The target is tRNA-specific adenosine deaminase, an enzyme that converts adenosine to inosine in tRNA; the stretch shown may be only one of its domains. The binder is a 77-residue minibinder made of three helices. Changes are tried on it one after another, each on the best design so far, called the running best.

Target sequence: MKEKKQLKYDIAYLRIASEWSKLSYCKRKQVGAIIVRDRMIISDGYNGTPTGFENCCEDEEGLTKWFVLHAEANAISKVARSTQTCENATLYITLSPCKECSKLIHQSGIKRVVFQYGYRDTTGLEFLEKAGVVVNQIEDLG

Starting design: GPFARVLHQAMQVFRPAHRLSKDQLRRALAELLPAVDRAKAEEVRRHPERAEAAEARRQELRHPLTRIFQLFIELAN

Nothing here has been measured: the structures, and every effect described, come from computation alone.

The starting design lays helix 1 and helix 3 against the target, while helix 2 makes no listed contact. The surface they meet combines the target's N-terminal helical region, from K5 to L23, with a strand running from M40 to D44 and the loop residues D38 and R39 just before it. From helix 1, binder L7 and M11 pack around target W20, and M11 also reaches D44. From helix 3, binder I68, L71, F72 and L75 form a greasy stripe over target residues such as Y9, A12, I16 and I41. Charged residues sit around this stripe: binder R67 forms a salt bridge with target E19, and binder R57 hydrogen-bonds near target L23 and Y25.

The first variant is S21T. Binder S21 sits in the loop after helix 1 and has no steady contact with the target. The change is predicted to stabilize the complex, and the running best now carries T21. The new threonine doesn't touch the target either. The binder shifts in its modelled pose: M11 and the side chain of R15 now engage target I41, F14 packs against target I16, and R57 loses its contacts with L23 and Y25. Any benefit is therefore indirect, and the contacts don't show how one extra methyl group in the loop would cause it.

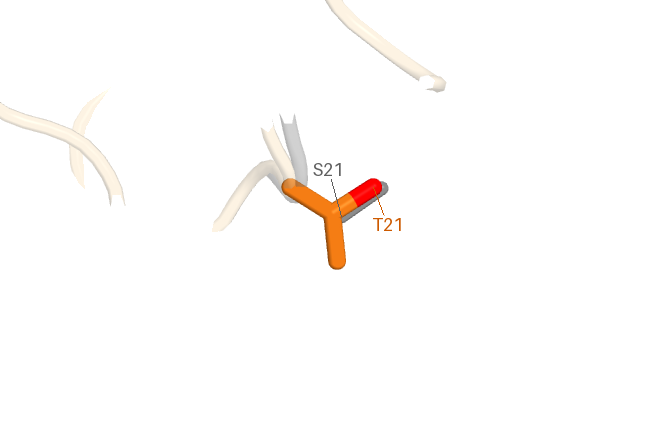
Close-up of S21T, with the old side chain in gray and the new one in orange; target residues are blue in these views, but none is close enough to be drawn here. Throughout, dashed lines are the polar contacts of just the one model drawn; the text goes by what most predictions agree on, which may be fewer bonds.

Next comes P64R, on helix 3, where the proline packs against target E19. Computed binding stays about level, so P64 is kept. The arginine forms a salt bridge with E19 and also lies along target K22 and L23. Opposite charges explain the new bond, but the pose shifts as well, and binder F14 trades I16 for W20. The local gain may simply be offset elsewhere.

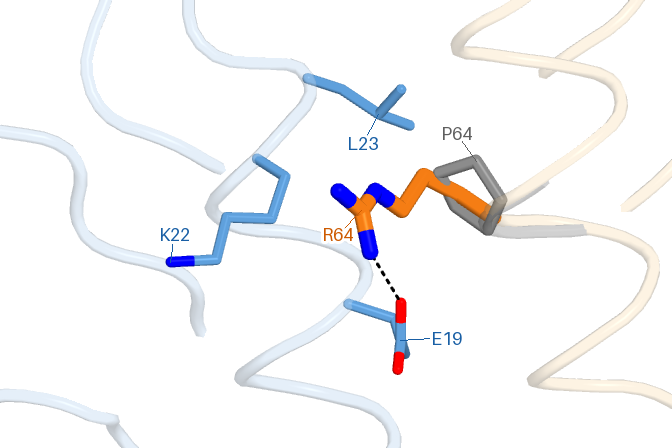
Close-up of P64R, with target residues E19, K22 and L23.

F72D changes a phenylalanine near the end of helix 3 that packs on four target residues: Y9, A12, Y13 and I16. The variant is predicted to destabilize the complex severely, and F72 stays. The aspartate has only marginal contact with I16 and I41, and the whole binder settles into a different pose. The likely reason is that a small, charged side chain can't replace a large aromatic one on such a greasy surface.

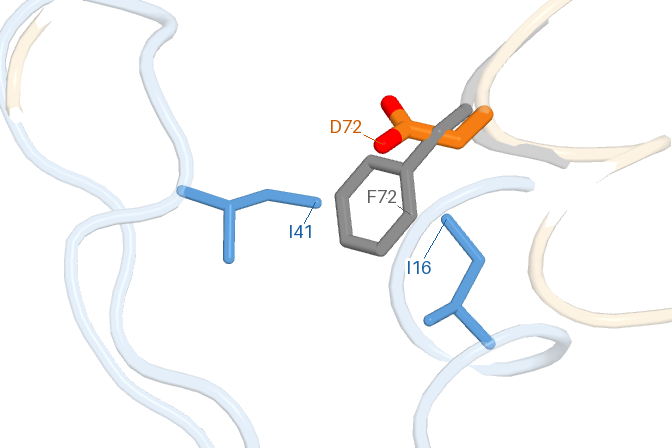
Close-up of F72D, with target residues I16 and I41.

R19Q is on helix 1, where the arginine makes only slight contact with target M40. This change is predicted to be helpful, and Q19 joins T21 in the running best. The glutamine touches M40 just as lightly, so its own contacts don't account for the gain. The one listed difference is that binder R57 no longer sits close to the like-charged target K22, which may help a little, but the link is uncertain.

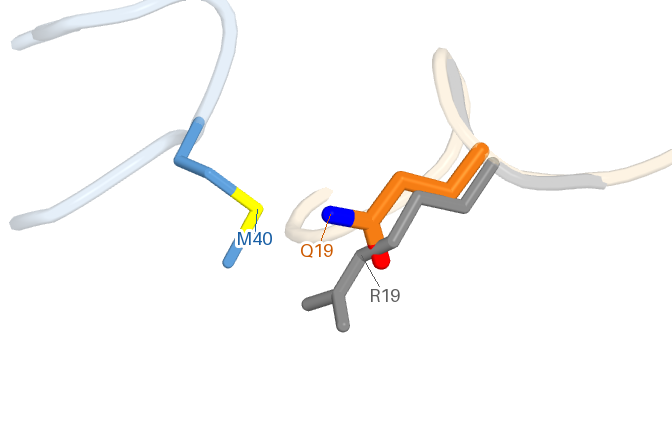
Close-up of R19Q, with target residue M40.

A54L is on helix 3, well away from the interface, and the alanine has no steady contact with the target. The change is predicted to be harmless but brings no gain, so A54 remains. Leucine doesn't reach the target either, and no other contact changes, which fits the flat result.

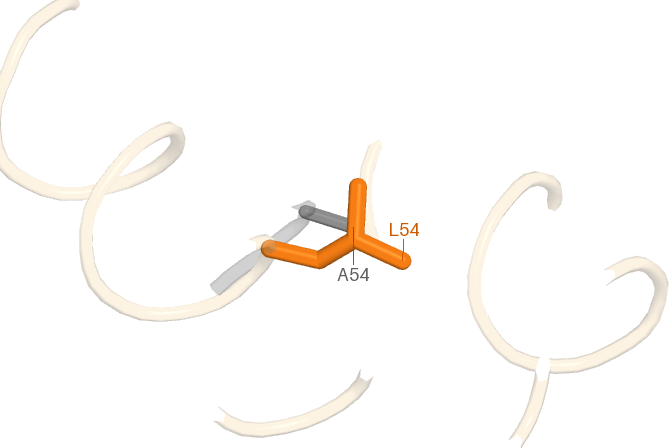
Close-up of A54L, where no target residue is near enough to be drawn.

L7F is near the start of helix 1, where the leucine packs on target E19, W20 and L23. The variant is expected to reduce affinity, and L7 is retained. Phenylalanine packs on the same three residues, so the loss isn't one of missing contact. Farther along the helix, binder H18 gives up its bond to the backbone of target R39 and its packing on M40, and bonds to Y9 and the R39 side chain instead. Perhaps the bulkier ring fits less well in a space leucine already fills.

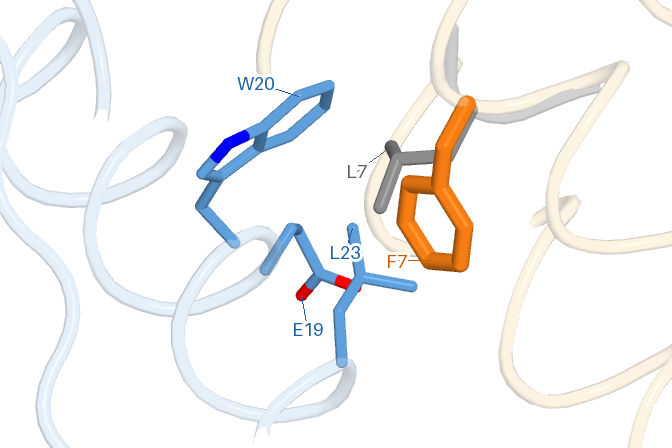
Close-up of L7F, with target residues E19, W20 and L23.

F72I returns to the phenylalanine that covers target Y9, A12, Y13 and I16, this time with a side chain that is still greasy. Computed binding goes down sharply, and F72 stays in place. Isoleucine only grazes I16 and I41, the pose shifts, and binder L7 loses its packing on E19 and W20. Since isoleucine is as water-averse as the site could ask, greasiness alone doesn't seem to be enough here; the size and flat ring of phenylalanine probably matter too.

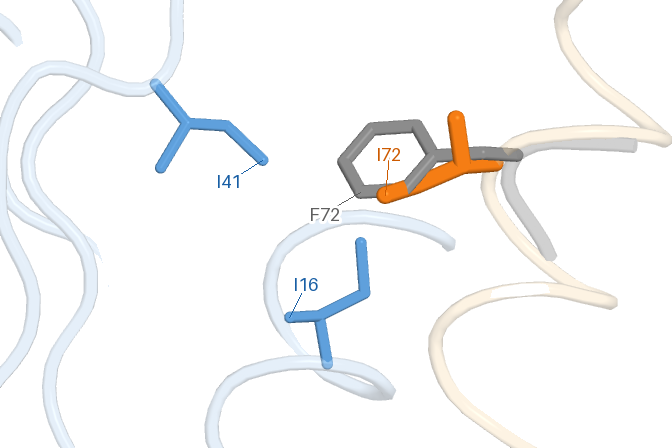
Close-up of F72I, with target residues I16 and I41.

P64E puts a negative charge on helix 3 where the proline packs on target E19. The change is predicted to stabilize the complex, and the running best now holds T21, Q19 and E64. The glutamate forms a salt bridge with target R15, although it also sits close to the like-charged E19. Around it, binder R57 pairs with E19 and binder E60 pairs with K22, while L7 loses its packing on W20. A plausible reason is that the new side chain can reach R15, which proline can't do.

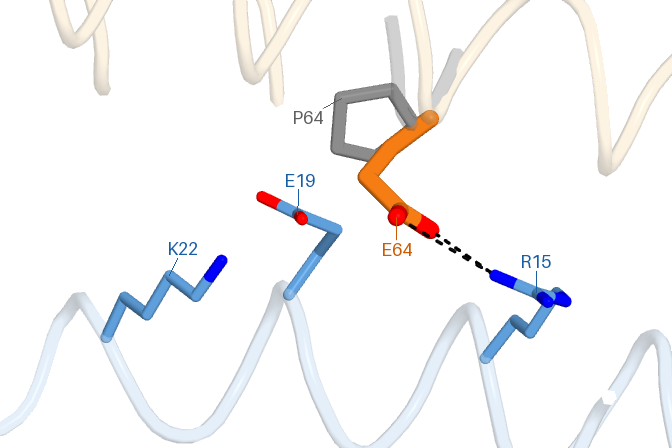
Close-up of P64E, with target residues R15, E19 and K22.

F14Y adds a hydroxyl group to a helix 1 phenylalanine that packs on target I16. The variant is predicted to be neutral, and F14 is kept. Tyrosine packs on I16 in the same way and makes no new hydrogen bond, so the ring appears to do the work, with the hydroxyl merely tolerated.

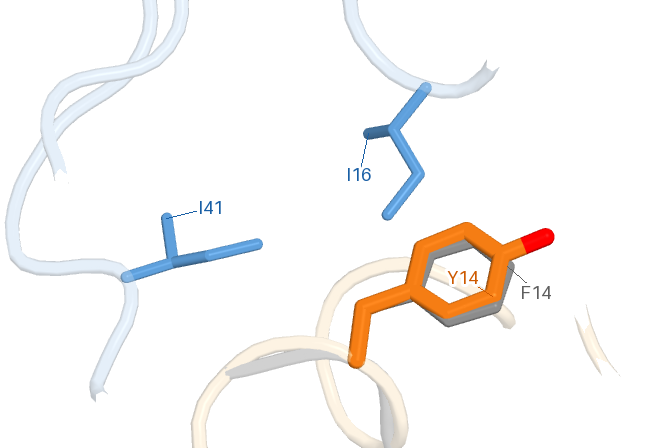
Close-up of F14Y, with target residues I16 and I41.

E64Q removes the charge from the residue that now bridges to target R15 and packs on E19. Computed binding hardly moves, and E64 stays. Glutamine keeps hold of R15 through a hydrogen bond and still packs on E19. It also avoids the like charge beside E19, which may make up for the lost salt bridge. Nearby, binder E60 loses its pairing with K22, while L7 packs on W20 again.

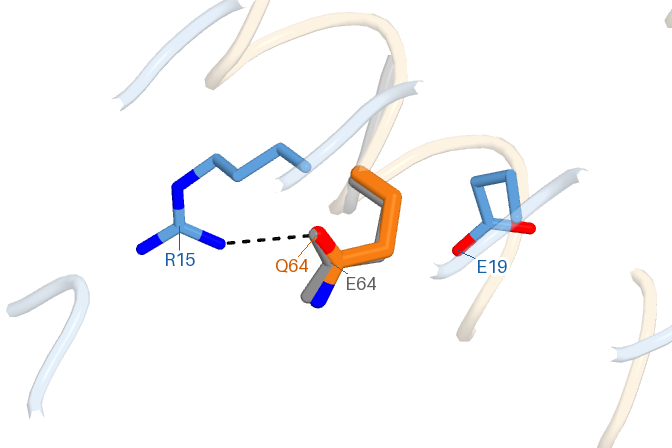
Close-up of E64Q, with target residues R15 and E19.

H18V is at the far end of helix 1, where the histidine side chain hydrogen-bonds to the backbone of target R39 and packs on R39 and M40. The change is expected to leave affinity about where it was, and H18 remains. Valine can't form that hydrogen bond; it packs on Y9 and R39 instead, while binder F72 loses its contact with Y9. The histidine's bond therefore seems to contribute little overall.

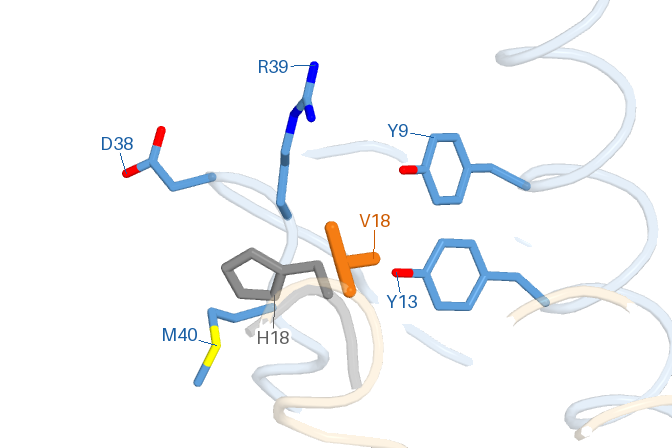
Close-up of H18V, with target residues Y9, Y13, D38, R39 and M40.

R67E reverses a charge on helix 3. The arginine lies against target R15, a like-charged neighbor, and hydrogen-bonds to the backbone of G142. The variant is predicted to be neither helpful nor harmful, so R67 is kept. Glutamate turns the awkward pairing with R15 into a salt bridge but gives up the bond to G142. The two effects may roughly cancel.

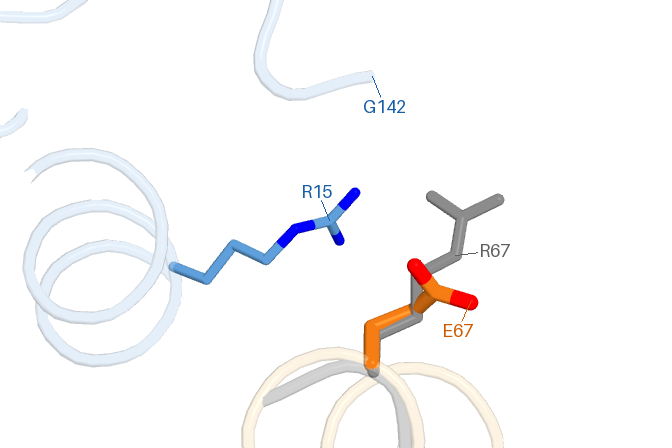
Close-up of R67E, with target residues R15 and G142.

E74A, near the end of helix 3, removes a side chain that forms a salt bridge with target K8. Computed binding is essentially unchanged, and E74 stays. Alanine scarcely reaches K8, so the salt bridge is gone, while binder L7 regains its packing on W20. The lost pairing seems to be worth little here, perhaps because both charges can interact with water instead.

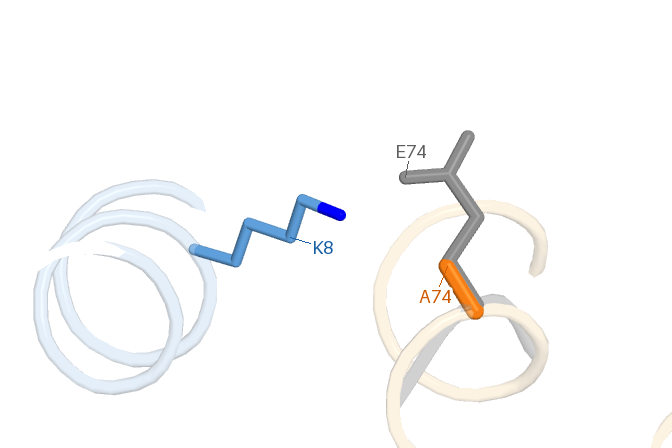
Close-up of E74A, with target residue K8.

F14W tries a larger aromatic at the helix 1 position that packs on target I16. It is predicted to make no real difference, and F14 is retained. Tryptophan also packs on I16 and gains no further listed partner, so its extra size appears to be accommodated without being put to use.

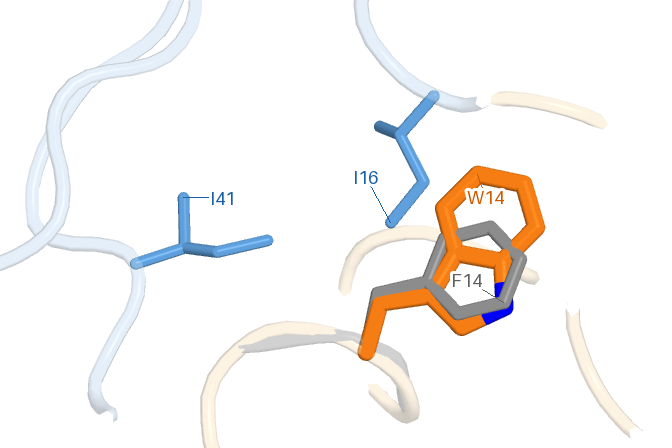
Close-up of F14W, with target residues I16 and I41.

M11R is in the middle of helix 1, where the methionine packs on target W20, I41 and D44. The change is predicted to be harmful, and M11 stays. Arginine forms a salt bridge with D44 and still packs on W20, but contact with I41 is lost. Binder R15 also gives up its own salt bridge with D44, so one pairing largely replaces another. The likely cost is a flexible, greasy side chain exchanged for a charged one.

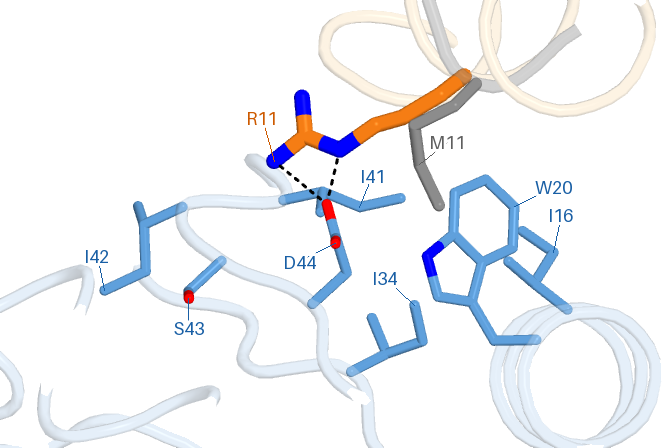
Close-up of M11R, with target residues I16, W20, I34, I41, I42, S43 and D44.

H18D puts a negative charge where the histidine bonds to the backbone of target R39 and packs on R39 and M40. The variant is predicted to do neither good nor harm, leaving H18 in the running best. Aspartate forms a salt bridge with R39 and a hydrogen bond to Y9, and its own backbone also bonds to R39, but the packing on M40 is lost. Polar gains at this edge may be largely paid for by giving up contact with water.

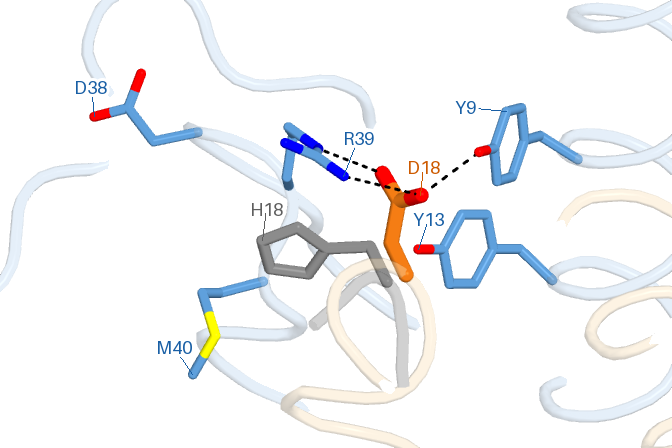
Close-up of H18D, with target residues Y9, Y13, D38, R39 and M40.

The overall best design is thus the start plus S21T, R19Q and P64E. Together these changes are predicted to improve binding greatly over the starting design, and the modelled pose is a confident one.

Final design: GPFARVLHQAMQVFRPAHQLTKDQLRRALAELLPAVDRAKAEEVRRHPERAEAAEARRQELRHELTRIFQLFIELAN

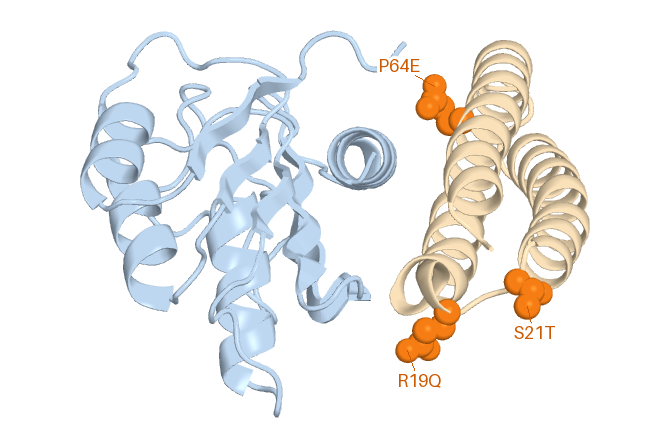
The whole final complex, with the target in pale blue, the binder in pale orange and the side chains that differ from the start as orange spheres.

What this target wants, as far as the predictions go, is a greasy core with suitable charges around it. The firmest lesson is at position 72, over target Y9, A12, Y13 and I16: the predictions favor phenylalanine, and both aspartate and the smaller isoleucine are strongly disfavored. Position 11 favors methionine over arginine, even though arginine can pair with D44. Position 7 favors leucine over phenylalanine beside W20. Position 14 needs an aromatic ring against I16, as far as tested, and phenylalanine, tyrosine and tryptophan serve about equally well.

Around that core, position 64 favors a side chain that can reach target R15. Glutamate and glutamine score alike there, so the charge itself may not be essential, while arginine, tried in an earlier background, does no better than proline. Positions 18, 67 and 74 tolerate quite different side chains, so a new salt bridge or hydrogen bond there shouldn't be counted on to help. The gains at 19 and 21 are real in the predictions but poorly explained by contacts, and they are better treated as particular to this binder than as rules. Above all, the predictions advise against trading greasy contact in the core for charge, or large aromatic rings at 72 for anything smaller.